User: What is the target, and where does the binder sit on it?

Reply: The target is a histidine phosphatase family protein from Actinomycetota. The binder, a nanobody, sits against a mostly helical surface that mixes arginines and acidic residues with a small alanine patch. Every structure and binding effect here is computed, not measured.

User: The target sequence is: MSPGLDARDGEIVLVRHAETEWSRAGRHTGRSDVPLSEHGRSLARALAAALAQWRFEHVLVSPARRARETCELCGLGGQASVREELREWDYGDYEGLTSAEVQARRPGWSLWRDGCPGGEKVEAVGRRADRVIAELQAPGGAVAVFSHGHLLRVLGARWIGLAAAEGARLLLATAAVCVLGEEHETRALARWSCATSYSEAP

The starting nanobody is: EVQLVESGGGLVQAGGSLRLFCAASGFISSDAIMAWLRQAPGKRREWVALIEDDGGAFYADSVKDRFTISRDNAKNTVSLQMNSLKPEDTAIYFCARYEPGKSALWGQGTQVTVSS

The two are predicted to dock like this:
Amino acid sequence: MSPGLDARDGEIVLVRHAETEWSRAGRHTGRSDVPLSEHGRSLARALAAALAQWRFEHVLVSPARRARETCELCGLGGQASVREELREWDYGDYEGLTSAEVQARRPGWSLWRDGCPGGEKVEAVGRRADRVIAELQAPGGAVAVFSHGHLLRVLGARWIGLAAAEGARLLLATAAVCVLGEEHETRALARWSCATSYSEAP
Amino acid sequence: EVQLVESGGGLVQAGGSLRLFCAASGFISSDAIMAWLRQAPGKRREWVALIEDDGGAFYADSVKDRFTISRDNAKNTVSLQMNSLKPEDTAIYFCARYEPGKSALWGQGTQVTVSS
């Protein structure tokens, strides 16, 4: 645990919104505006302690209710600016389905390779992520970003110069925190999918 | 190495127009996102506009419909046409280049002052 060494001016902190009923069930949640579950709200409140190690110059949030609620419950809602580019992958015809349900009708389907009919392919998500990265570097201070699982995984891959499809290798849990950073001008993932500490008093 | 040099800044009355130019002295990948940012006195730097390799342009809400970003890849230039200028547009304006996996490259900035 080295929070002070990782909490540098110019760091970008990514937060995947907390649990919803659809995320718990593994359903592709893109444009559907599903709210946090009660468990999700509890974990979102717990994020406040993990995020207190930063003094954010800017806070950006997806327009989706689940992301805005997560941001508000962890105490950063008053600073937040909404950005359309932070919306989740548009799953098109596969909205609301699980991967198993999609694969039952389309064996071998992969979101990362195939995308979604009526929705986005990985390259479009990658271009959105690149625009977000450009914006995130403007303030020069610490920035918090509240968004979604697949969008943030692509953003992490693009940050370090990988193809957007390599986001498939970067697993990200709800209510988890990531830190984008660099070492000697090399872009790096300083922390990835870190669970917030929640310990009950003894 | 690539250097970015901004020009075209100056003093202008509210309601007026200015055009900023950014010239690159070396190779810029056709895949790079080019952008304009600004920093007003006592404020943090904020993005203003960006333009993708295919000409797709995006703007901050505060300048939308007043500013236009364009790029000329053959000449390695990016420009920002600023119309209907307001005193709150007073700032140092920076040109920037973004590539995946690399630190942003910044110019030295050009001052724009809008008098009321």
């Amino acid at each position: 645990m080295s929070p002070g060494l990782d909490a540098r001016d110019g760091e970008i902190v990514l937060v995947r919104h907390a649990e919803t009923e659809w995320s718990r069930a593994g359903r592709h949640t893109g444009r559907s505006d599903v709210p946090l579950s009660e468990h999700g709200r509890s974990l979102a409140r717990a994020l406040a302690a993990a995020l207190a190690q930063w003094r954010f110059e800017h806070v950006l949030v997806s327009p989706a209710r689940r992301a805005r609620e997560t941001c508000e419950l962890c105490g950063l809602g008053g600073q937040a600016s909404v950005r359309e580019e932070l919306r989740e992958w548009d799953y098109g015809d596969y909205e609301g389905l699980t991967s198993a349900e999609v694969q039952a009708r389309r064996p071998g389907w992969s979101l990362w390779r195939d995308g979604c009919p009526g929705g986005e392919k990985v390259e479009a998500v990658g271009r959105r992520a690149d625009r977000v990265i450009a914006e995130l570097q403007a303030p020069g201070g610490a920035v918090a970003v509240f968004s979604h699982g697949h969008l943030l995984r692509v953003l992490g891959a693009r940050w370090i110069g990988l193809a957007a499809a390599e986001g498939a290798r970067l697993l990200l849990a709800t209510a988890a925190v990531c830190v984008l950073g660099e070492e000697h001008e090399t872009r790096a993932l300083a922390r990835w999918s870190c669970a917030t500490s929640y310990s009950e008093a003894p | 190495e690539v250097q970015l040099v901004e020009s075209g800044g100056g003093l202008v009355q509210a309601g007026g127009s200015l055009r900023l130019f950014c010239a690159a002295s070396g190779f810029i990948s056709s895949d790079a996102i080019m952008a304009w940012l600004r920093q007003a006195p006592g404020k943090r730097r904020e993005w203003v506009a960006l333009i993708e390799d295919d000409g797709g342009a995006f703007y901050a809400d505060s300048v939308k419909d007043r500013f236009t970003i364009s790029r000329d890849n053959a000449k390695n230039t990016v420009s920002l046409q600023m119309n209907s200028l307001k005193p709150e547009d007073t700032a140092i304006y920076f040109c920037a280049r973004y590539e995946p996996g690399k630190s942003a490259l910044w110019g030295q900035g050009t001052q724009v002052t809008v008098s009321s």

How do they meet?

Reply: With each chain numbered sequentially, not by an antibody scheme, the binder's CDR2 faces target Arg127 and Arg131, while CDR3 runs past target Ala134, Gln137, Arg158, Trp159 and Arg187. CDR1 and the framework add contacts. This design is the first baseline, meaning the best so far, on which each variant is built.

User: What happens with Leu50→His + Phe58→Tyr in the binder?

Reply: Both CDR2 residues rest against target Arg131. With these changes, the nanobody is far less likely to bind, by the model. No reliable pose emerges, so new contacts are unknown. More polar side chains may be poorer partners for the arginine's hydrocarbon stem.

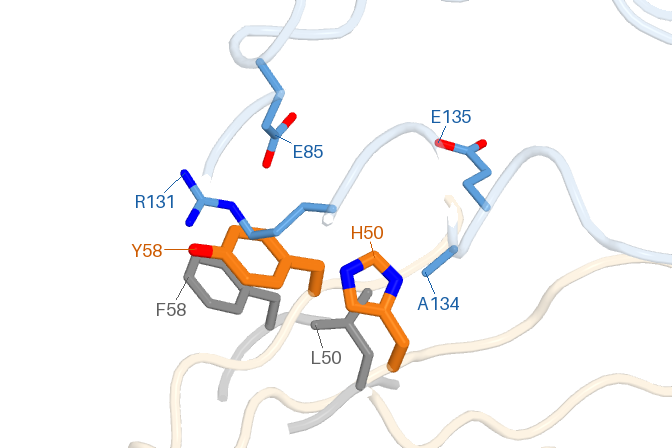
Leu50→His + Phe58→Tyr, with old side chains in gray, new ones in orange, and target Glu85, Arg131, Ala134 and Glu135 in blue. Only one of the repeated predictions is pictured each time, with dashes for its possible hydrogen bonds; the discussion ignores those that don't recur across predictions.

User: And Asp53→Asn + Phe58→Trp?

Reply: In CDR2, Asp53 forms a salt bridge with target Arg127, and Phe58 lies against target Arg131. Computed binding goes down sharply. Trp58 still meets Arg131, but neutral Asn53 holds no lasting contact. The lost charge pair or the bulkier ring could be responsible.

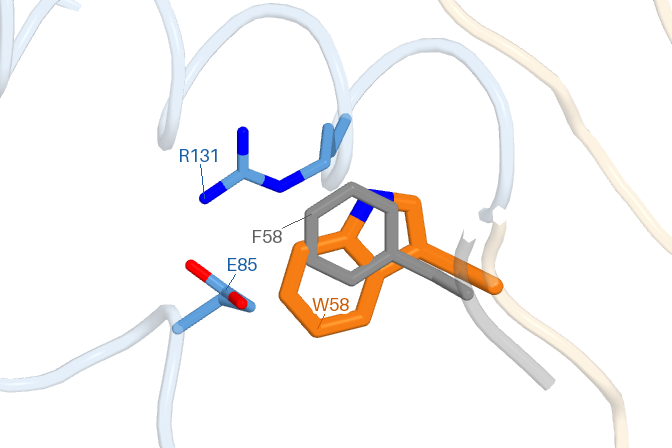
Phe58→Trp beside target Glu85 and Arg131.

User: What about Leu50→Val + Phe58→Ser?

Reply: These are again the hydrophobic neighbours of target Arg131. The modelled interaction gets much weaker, and the binder cannot be placed with confidence. Both replacements are smaller, so they probably cover less of the arginine.

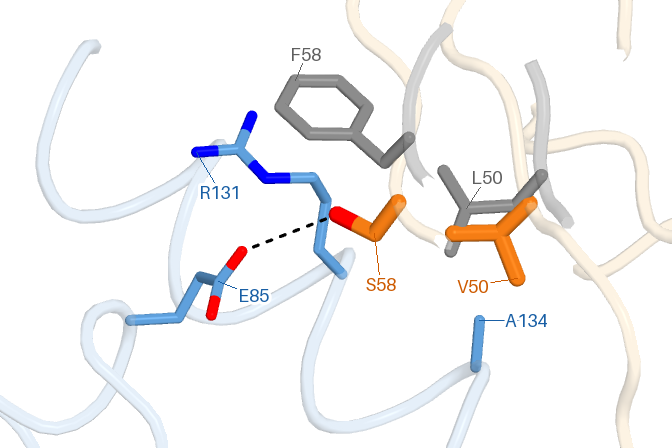
Leu50→Val + Phe58→Ser near target Glu85, Arg131 and Ala134.

User: How does Glu52→Leu + Lys102→Leu fare?

Reply: Glu52 in CDR2 makes salt bridges to target Arg127 and Arg131, while Lys102 in CDR3 hydrogen-bonds through its backbone to target Arg187. The pair is expected to reduce affinity greatly, and gives no dependable pose. Leucine retains a backbone that can bond but has no charge for the arginines, making position 52 the likelier cause.

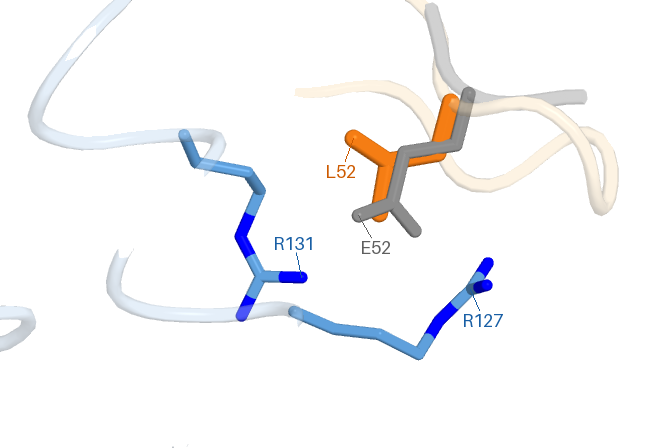
Glu52→Leu by target Arg127 and Arg131, with the variant laid onto the earlier design's pose.

User: What does Pro100→Leu + Lys102→Glu do?

Reply: Both are in CDR3, where Pro100 leans on target Arg158 and the Lys102 backbone bonds to target Arg187. Computed binding drops steeply, leaving the arrangement uncertain. Proline restricts backbone motion, so its removal may loosen the loop, though the charge reversal could also matter.

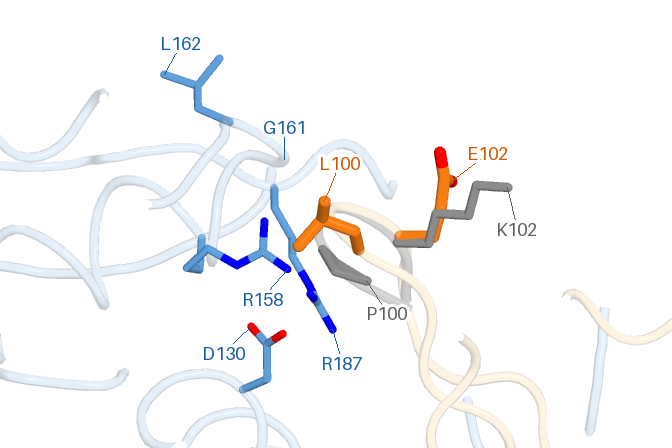
Pro100→Leu + Lys102→Glu with target Asp130, Arg158 and Arg187.

User: And Phe58→Met + Lys102→Thr?

Reply: Phe58 meets target Arg131 with its ring, and Lys102 meets target Arg187 with its backbone. By the model, this variant is much less likely to bind. Yet Met58 lies against target Glu85 and Arg131, and Thr102 keeps the backbone bond. The contacts do not explain the loss.

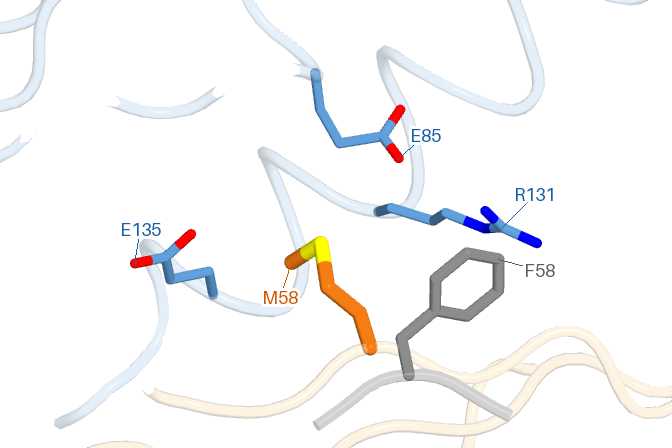
Phe58→Met among target Glu85, Arg131 and Glu135.

User: What comes of Asp53→Glu + Tyr98→Lys?

Reply: Asp53 pairs with target Arg127. Tyr98, in CDR3, covers target Ala134 and Gln137 and hydrogen-bonds to the Ala134 backbone. The modelled interaction becomes far weaker, with no trustworthy placement. Glutamate preserves the negative charge, so the stronger suspicion falls on putting a charged, flexible lysine where a ring covers the helix.

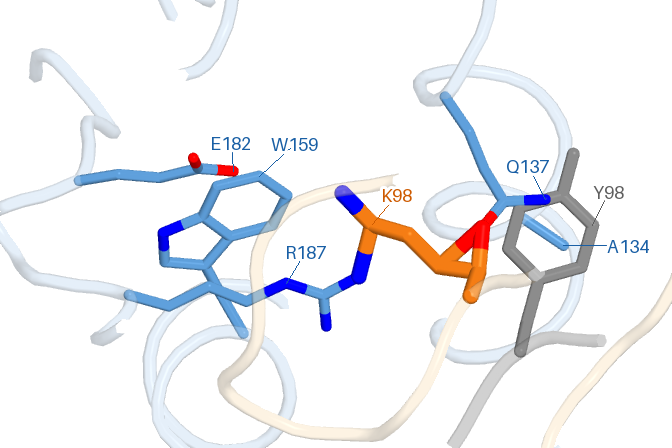
Tyr98→Lys with target Ala134, Gln137, Trp159, Glu182 and Arg187.

User: How about Phe58→Leu + Tyr98→Phe?

Reply: The original rings sit against target Arg131 and the Ala134 and Gln137 patch, respectively. Computed binding goes down. Leu58 only grazes target Glu85 and Arg131, while Phe98 stays on its patch without the hydrogen bond. Either the thinner contact or the missing bond could account for this.

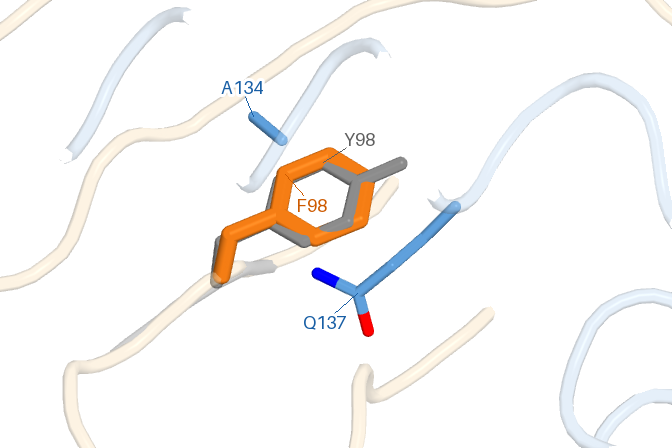
Tyr98→Phe against target Ala134 and Gln137.

User: And Tyr98→Phe + Ser103→Pro?

Reply: Tyr98 has its ring and hydrogen bond at target Ala134, and Ser103, also in CDR3, hydrogen-bonds to target Glu182. The modelled interaction gets stronger, and this variant becomes the baseline. Both hydrogen bonds disappear, but Phe98 still covers target Ala134 and Gln137, and Pro103 settles against target Glu185. Proline may steady the loop, although neither change is tested alone. The tyrosine hydroxyl looks dispensable, which points to Leu58 as the previous variant's problem.

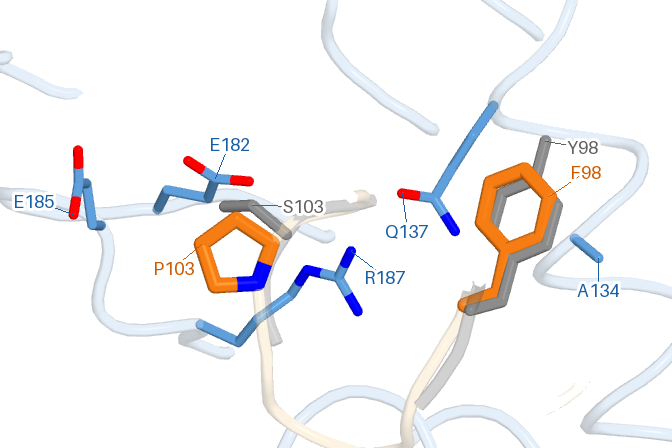
Tyr98→Phe + Ser103→Pro with target Ala134, Gln137, Glu182 and Glu185.

User: From that baseline, what does Glu52→Asp + Gly101→Asp do?

Reply: Glu52 bridges target Arg127 and Arg131, and Gly101 in CDR3 bonds backbone to backbone with target Trp159. A large reduction in affinity is expected, and no clear pose results. Aspartate at 52 may be too short to reach both arginines, while a side chain at 101 may crowd the close approach of the backbones.

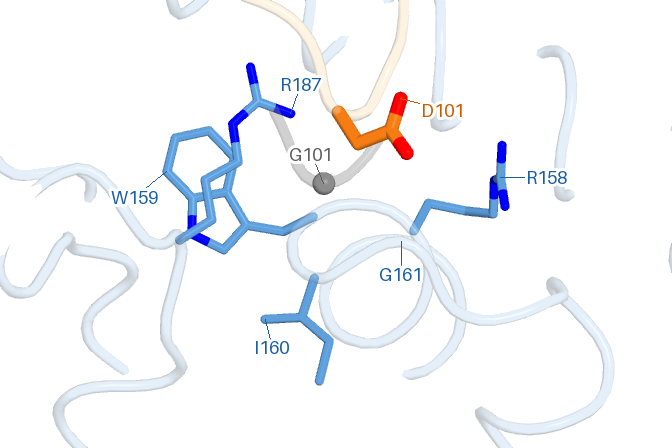
Gly101→Asp near target Arg158, Trp159, Ile160 and Gly161.

User: What about Asp53→Tyr + Gly56→Ser?

Reply: Asp53 has its salt bridge to target Arg127, whereas Gly56, also in CDR2, has no regular partner on the target. Computed binding goes up, so both changes join Phe98 and Pro103 in the baseline. Tyr53 makes no persistent contact, Ser56 just brushes Arg127, and Pro103 loses its contact with target Glu185. These contacts do not explain the gain; an effect on loop shape is possible. The charge at 53 appears unnecessary here, which casts more suspicion on Trp58 in its earlier pairing with Asn53.

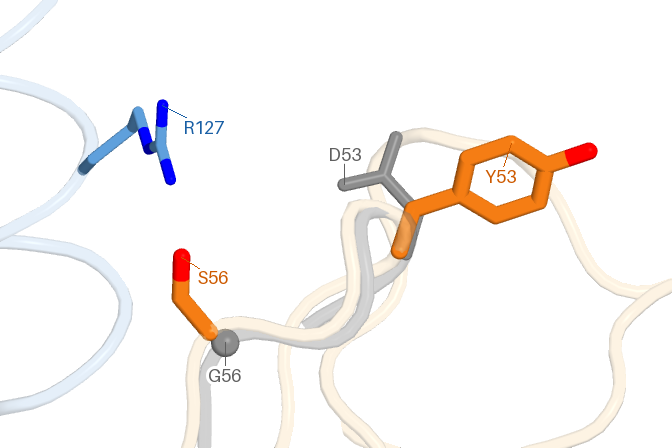
Asp53→Tyr + Gly56→Ser beside target Arg127.

User: How does Leu50→Pro + Lys102→Ile compare?

Reply: In this baseline, Leu50 touches target Ala134 as well as Arg131, and Lys102 keeps its backbone bond to target Arg187. The model makes binding far less likely. Ile102 preserves that bond, but Pro50 has no stable contact, and the binder's framework Trp47 now meets target Ala134. Proline probably leaves a gap and may distort the strand leading into the CDR2 loop.

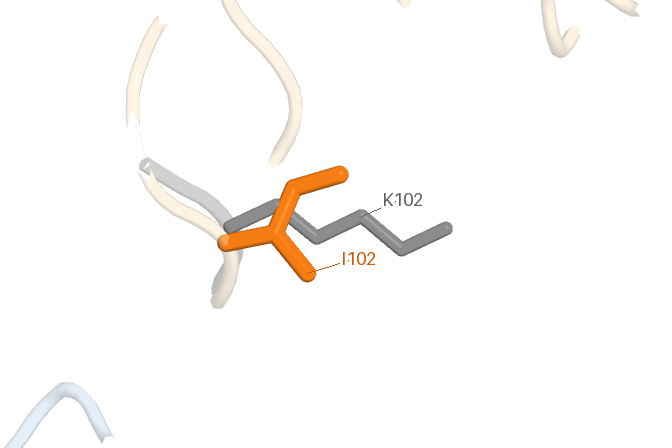
Lys102→Ile, with no target residue close enough to be drawn.

User: And Phe98→Tyr + Pro100→Met?

Reply: Phe98 lies over target Ala134 and Gln137, and Pro100 against target Arg158. The result is a much weaker modelled interaction. Tyr98 keeps the same neighbours, and Met100 reaches target Asp130 as well as Arg158, so lost contacts are not the explanation. As with leucine at 100, the cost may lie in giving up proline's rigidity.

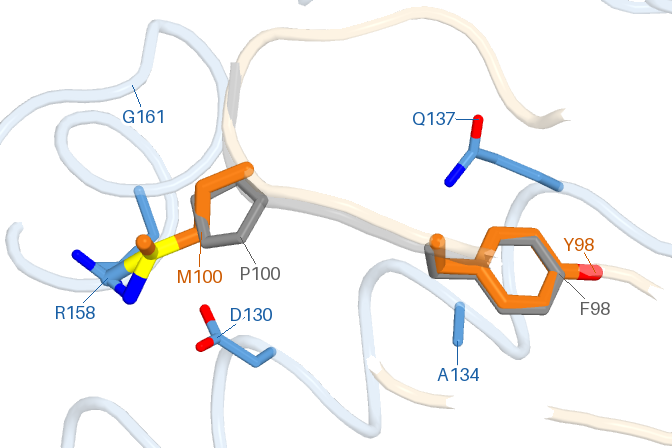
Phe98→Tyr + Pro100→Met with target Asp130, Ala134, Gln137 and Arg158.

User: What happens with Leu50→Ile + Glu52→Arg?

Reply: Leu50 nestles by target Arg131 and Ala134, and Glu52 pairs with target Arg127 and Arg131. Computed binding falls a long way, without a convincing pose. An arginine facing those arginines would probably be repelled, and isoleucine's branching near the backbone may also fit poorly.

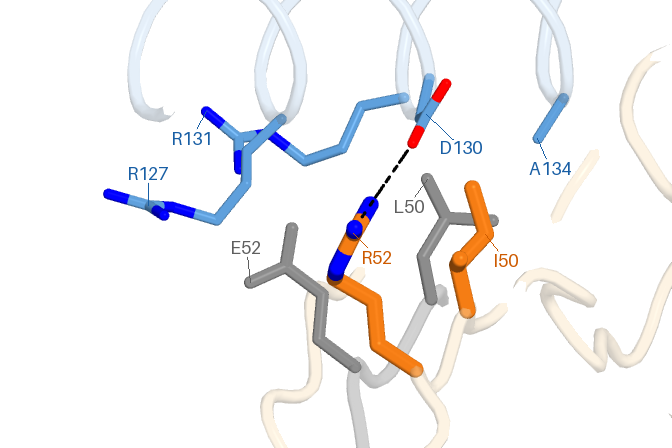
Leu50→Ile + Glu52→Arg near target Arg127, Asp130, Arg131 and Ala134.

User: What about Met34→Leu + Glu99→Ala?

Reply: Met34 in CDR1 has no consistent target contact, and Glu99 in CDR3 only skims target Arg187. Predicted affinity stays about the same, so the baseline is kept. Leu34 likewise stays clear of the target and Ala99 remains in light contact with Arg187, suggesting that neither side chain contributes much to the interface.

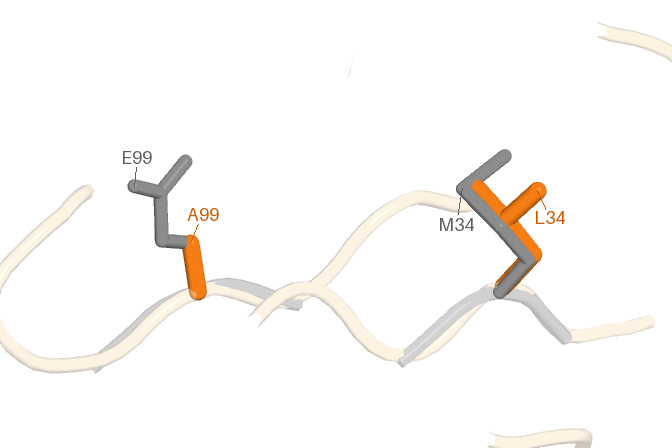
Met34→Leu + Glu99→Ala, with no target residue near enough to be shown.

User: And Phe98→Leu + Ala104→Arg?

Reply: Phe98 covers target Ala134 and Gln137, while Ala104 in CDR3 lightly touches target Gln137 and Arg187. Together the changes are expected to reduce affinity severely, and the binder's position is unresolved. Leucine lacks the ring's flat face, and a long, positive side chain at 104 may be unwelcome near Arg187.

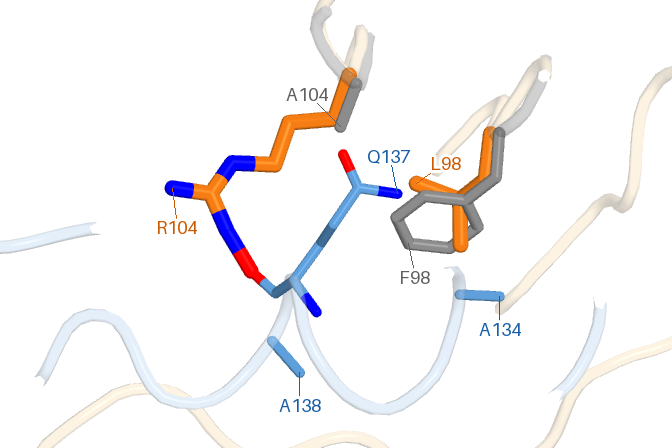
Phe98→Leu + Ala104→Arg by target Ala134, Gln137 and Ala138.

User: How does Ser56→Thr + Phe98→Tyr fare?

Reply: Ser56 sits at the edge of target Arg127, and Phe98 on target Ala134 and Gln137. The modelled interaction gets weaker. Thr56 and Tyr98 keep those same contacts, leaving the cause unclear. Tyr98 does not regain its original hydrogen bond, so its hydroxyl may shed water without compensation, though threonine's extra methyl could also matter.

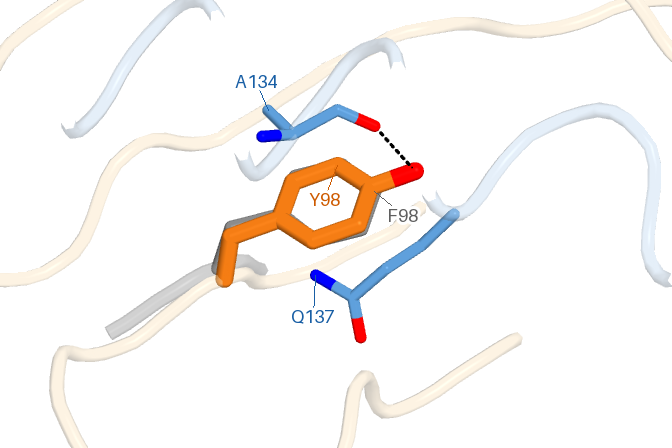
Phe98→Tyr over target Ala134 and Gln137.

User: Which design comes out best overall?

Reply: The one carrying Asp53→Tyr + Gly56→Ser + Tyr98→Phe + Ser103→Pro. By the model, it is far more likely to bind than the starting nanobody, and its interface is predicted with confidence.

Its sequence is: EVQLVESGGGLVQAGGSLRLFCAASGFISSDAIMAWLRQAPGKRREWVALIEYDGSAFYADSVKDRFTISRDNAKNTVSLQMNSLKPEDTAIYFCARFEPGKPALWGQGTQVTVSS

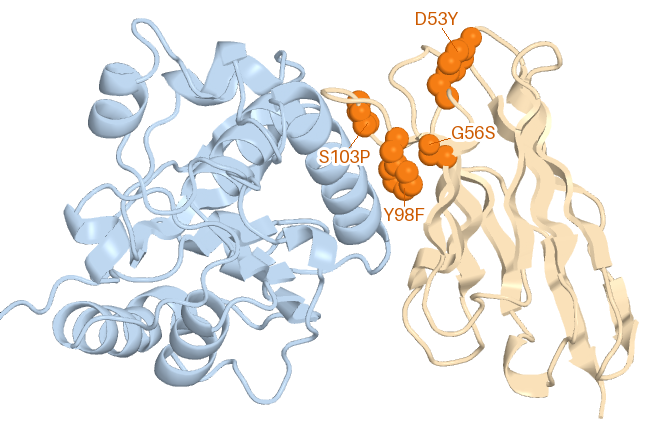
The whole final complex, with the target in pale blue, the binder in pale orange, and side chains that differ from the start as orange spheres.

User: So what does this target want from a binder?

Reply: The predictions favor acidic and hydrophobic partners around target Arg127 and Arg131. Binder Glu52 bridges both, Asp54 pairs with Arg127, and Ile33, Leu50 and Phe58 lie against Arg131. In the framework, Arg44 pairs with target Glu57, while Leu37 and Arg45 meet target Ala138. Positions 33, 37, 44, 45 and 54 are never varied, so their roles rest on modelled contacts alone.

In CDR3, the predictions favor a phenyl ring at 98 over target Ala134 and Gln137, proline at 100 against target Arg158, and glycine at 101 for backbone bonds to target Arg158 and Trp159. Lys102 reaches target Arg187 through its backbone, so its side chain's role is uncertain. Phe98 with Pro103, and Tyr53 with Ser56, are favored as pairs.

Since all changes come in pairs, what to avoid is an inference: removing, shortening or reversing the acid at 52, replacing Leu50 or Phe58, losing the ring at 98, and disturbing Pro100 or Gly101. The predictions favor preserving this core over keeping every hydrogen bond and salt bridge around it.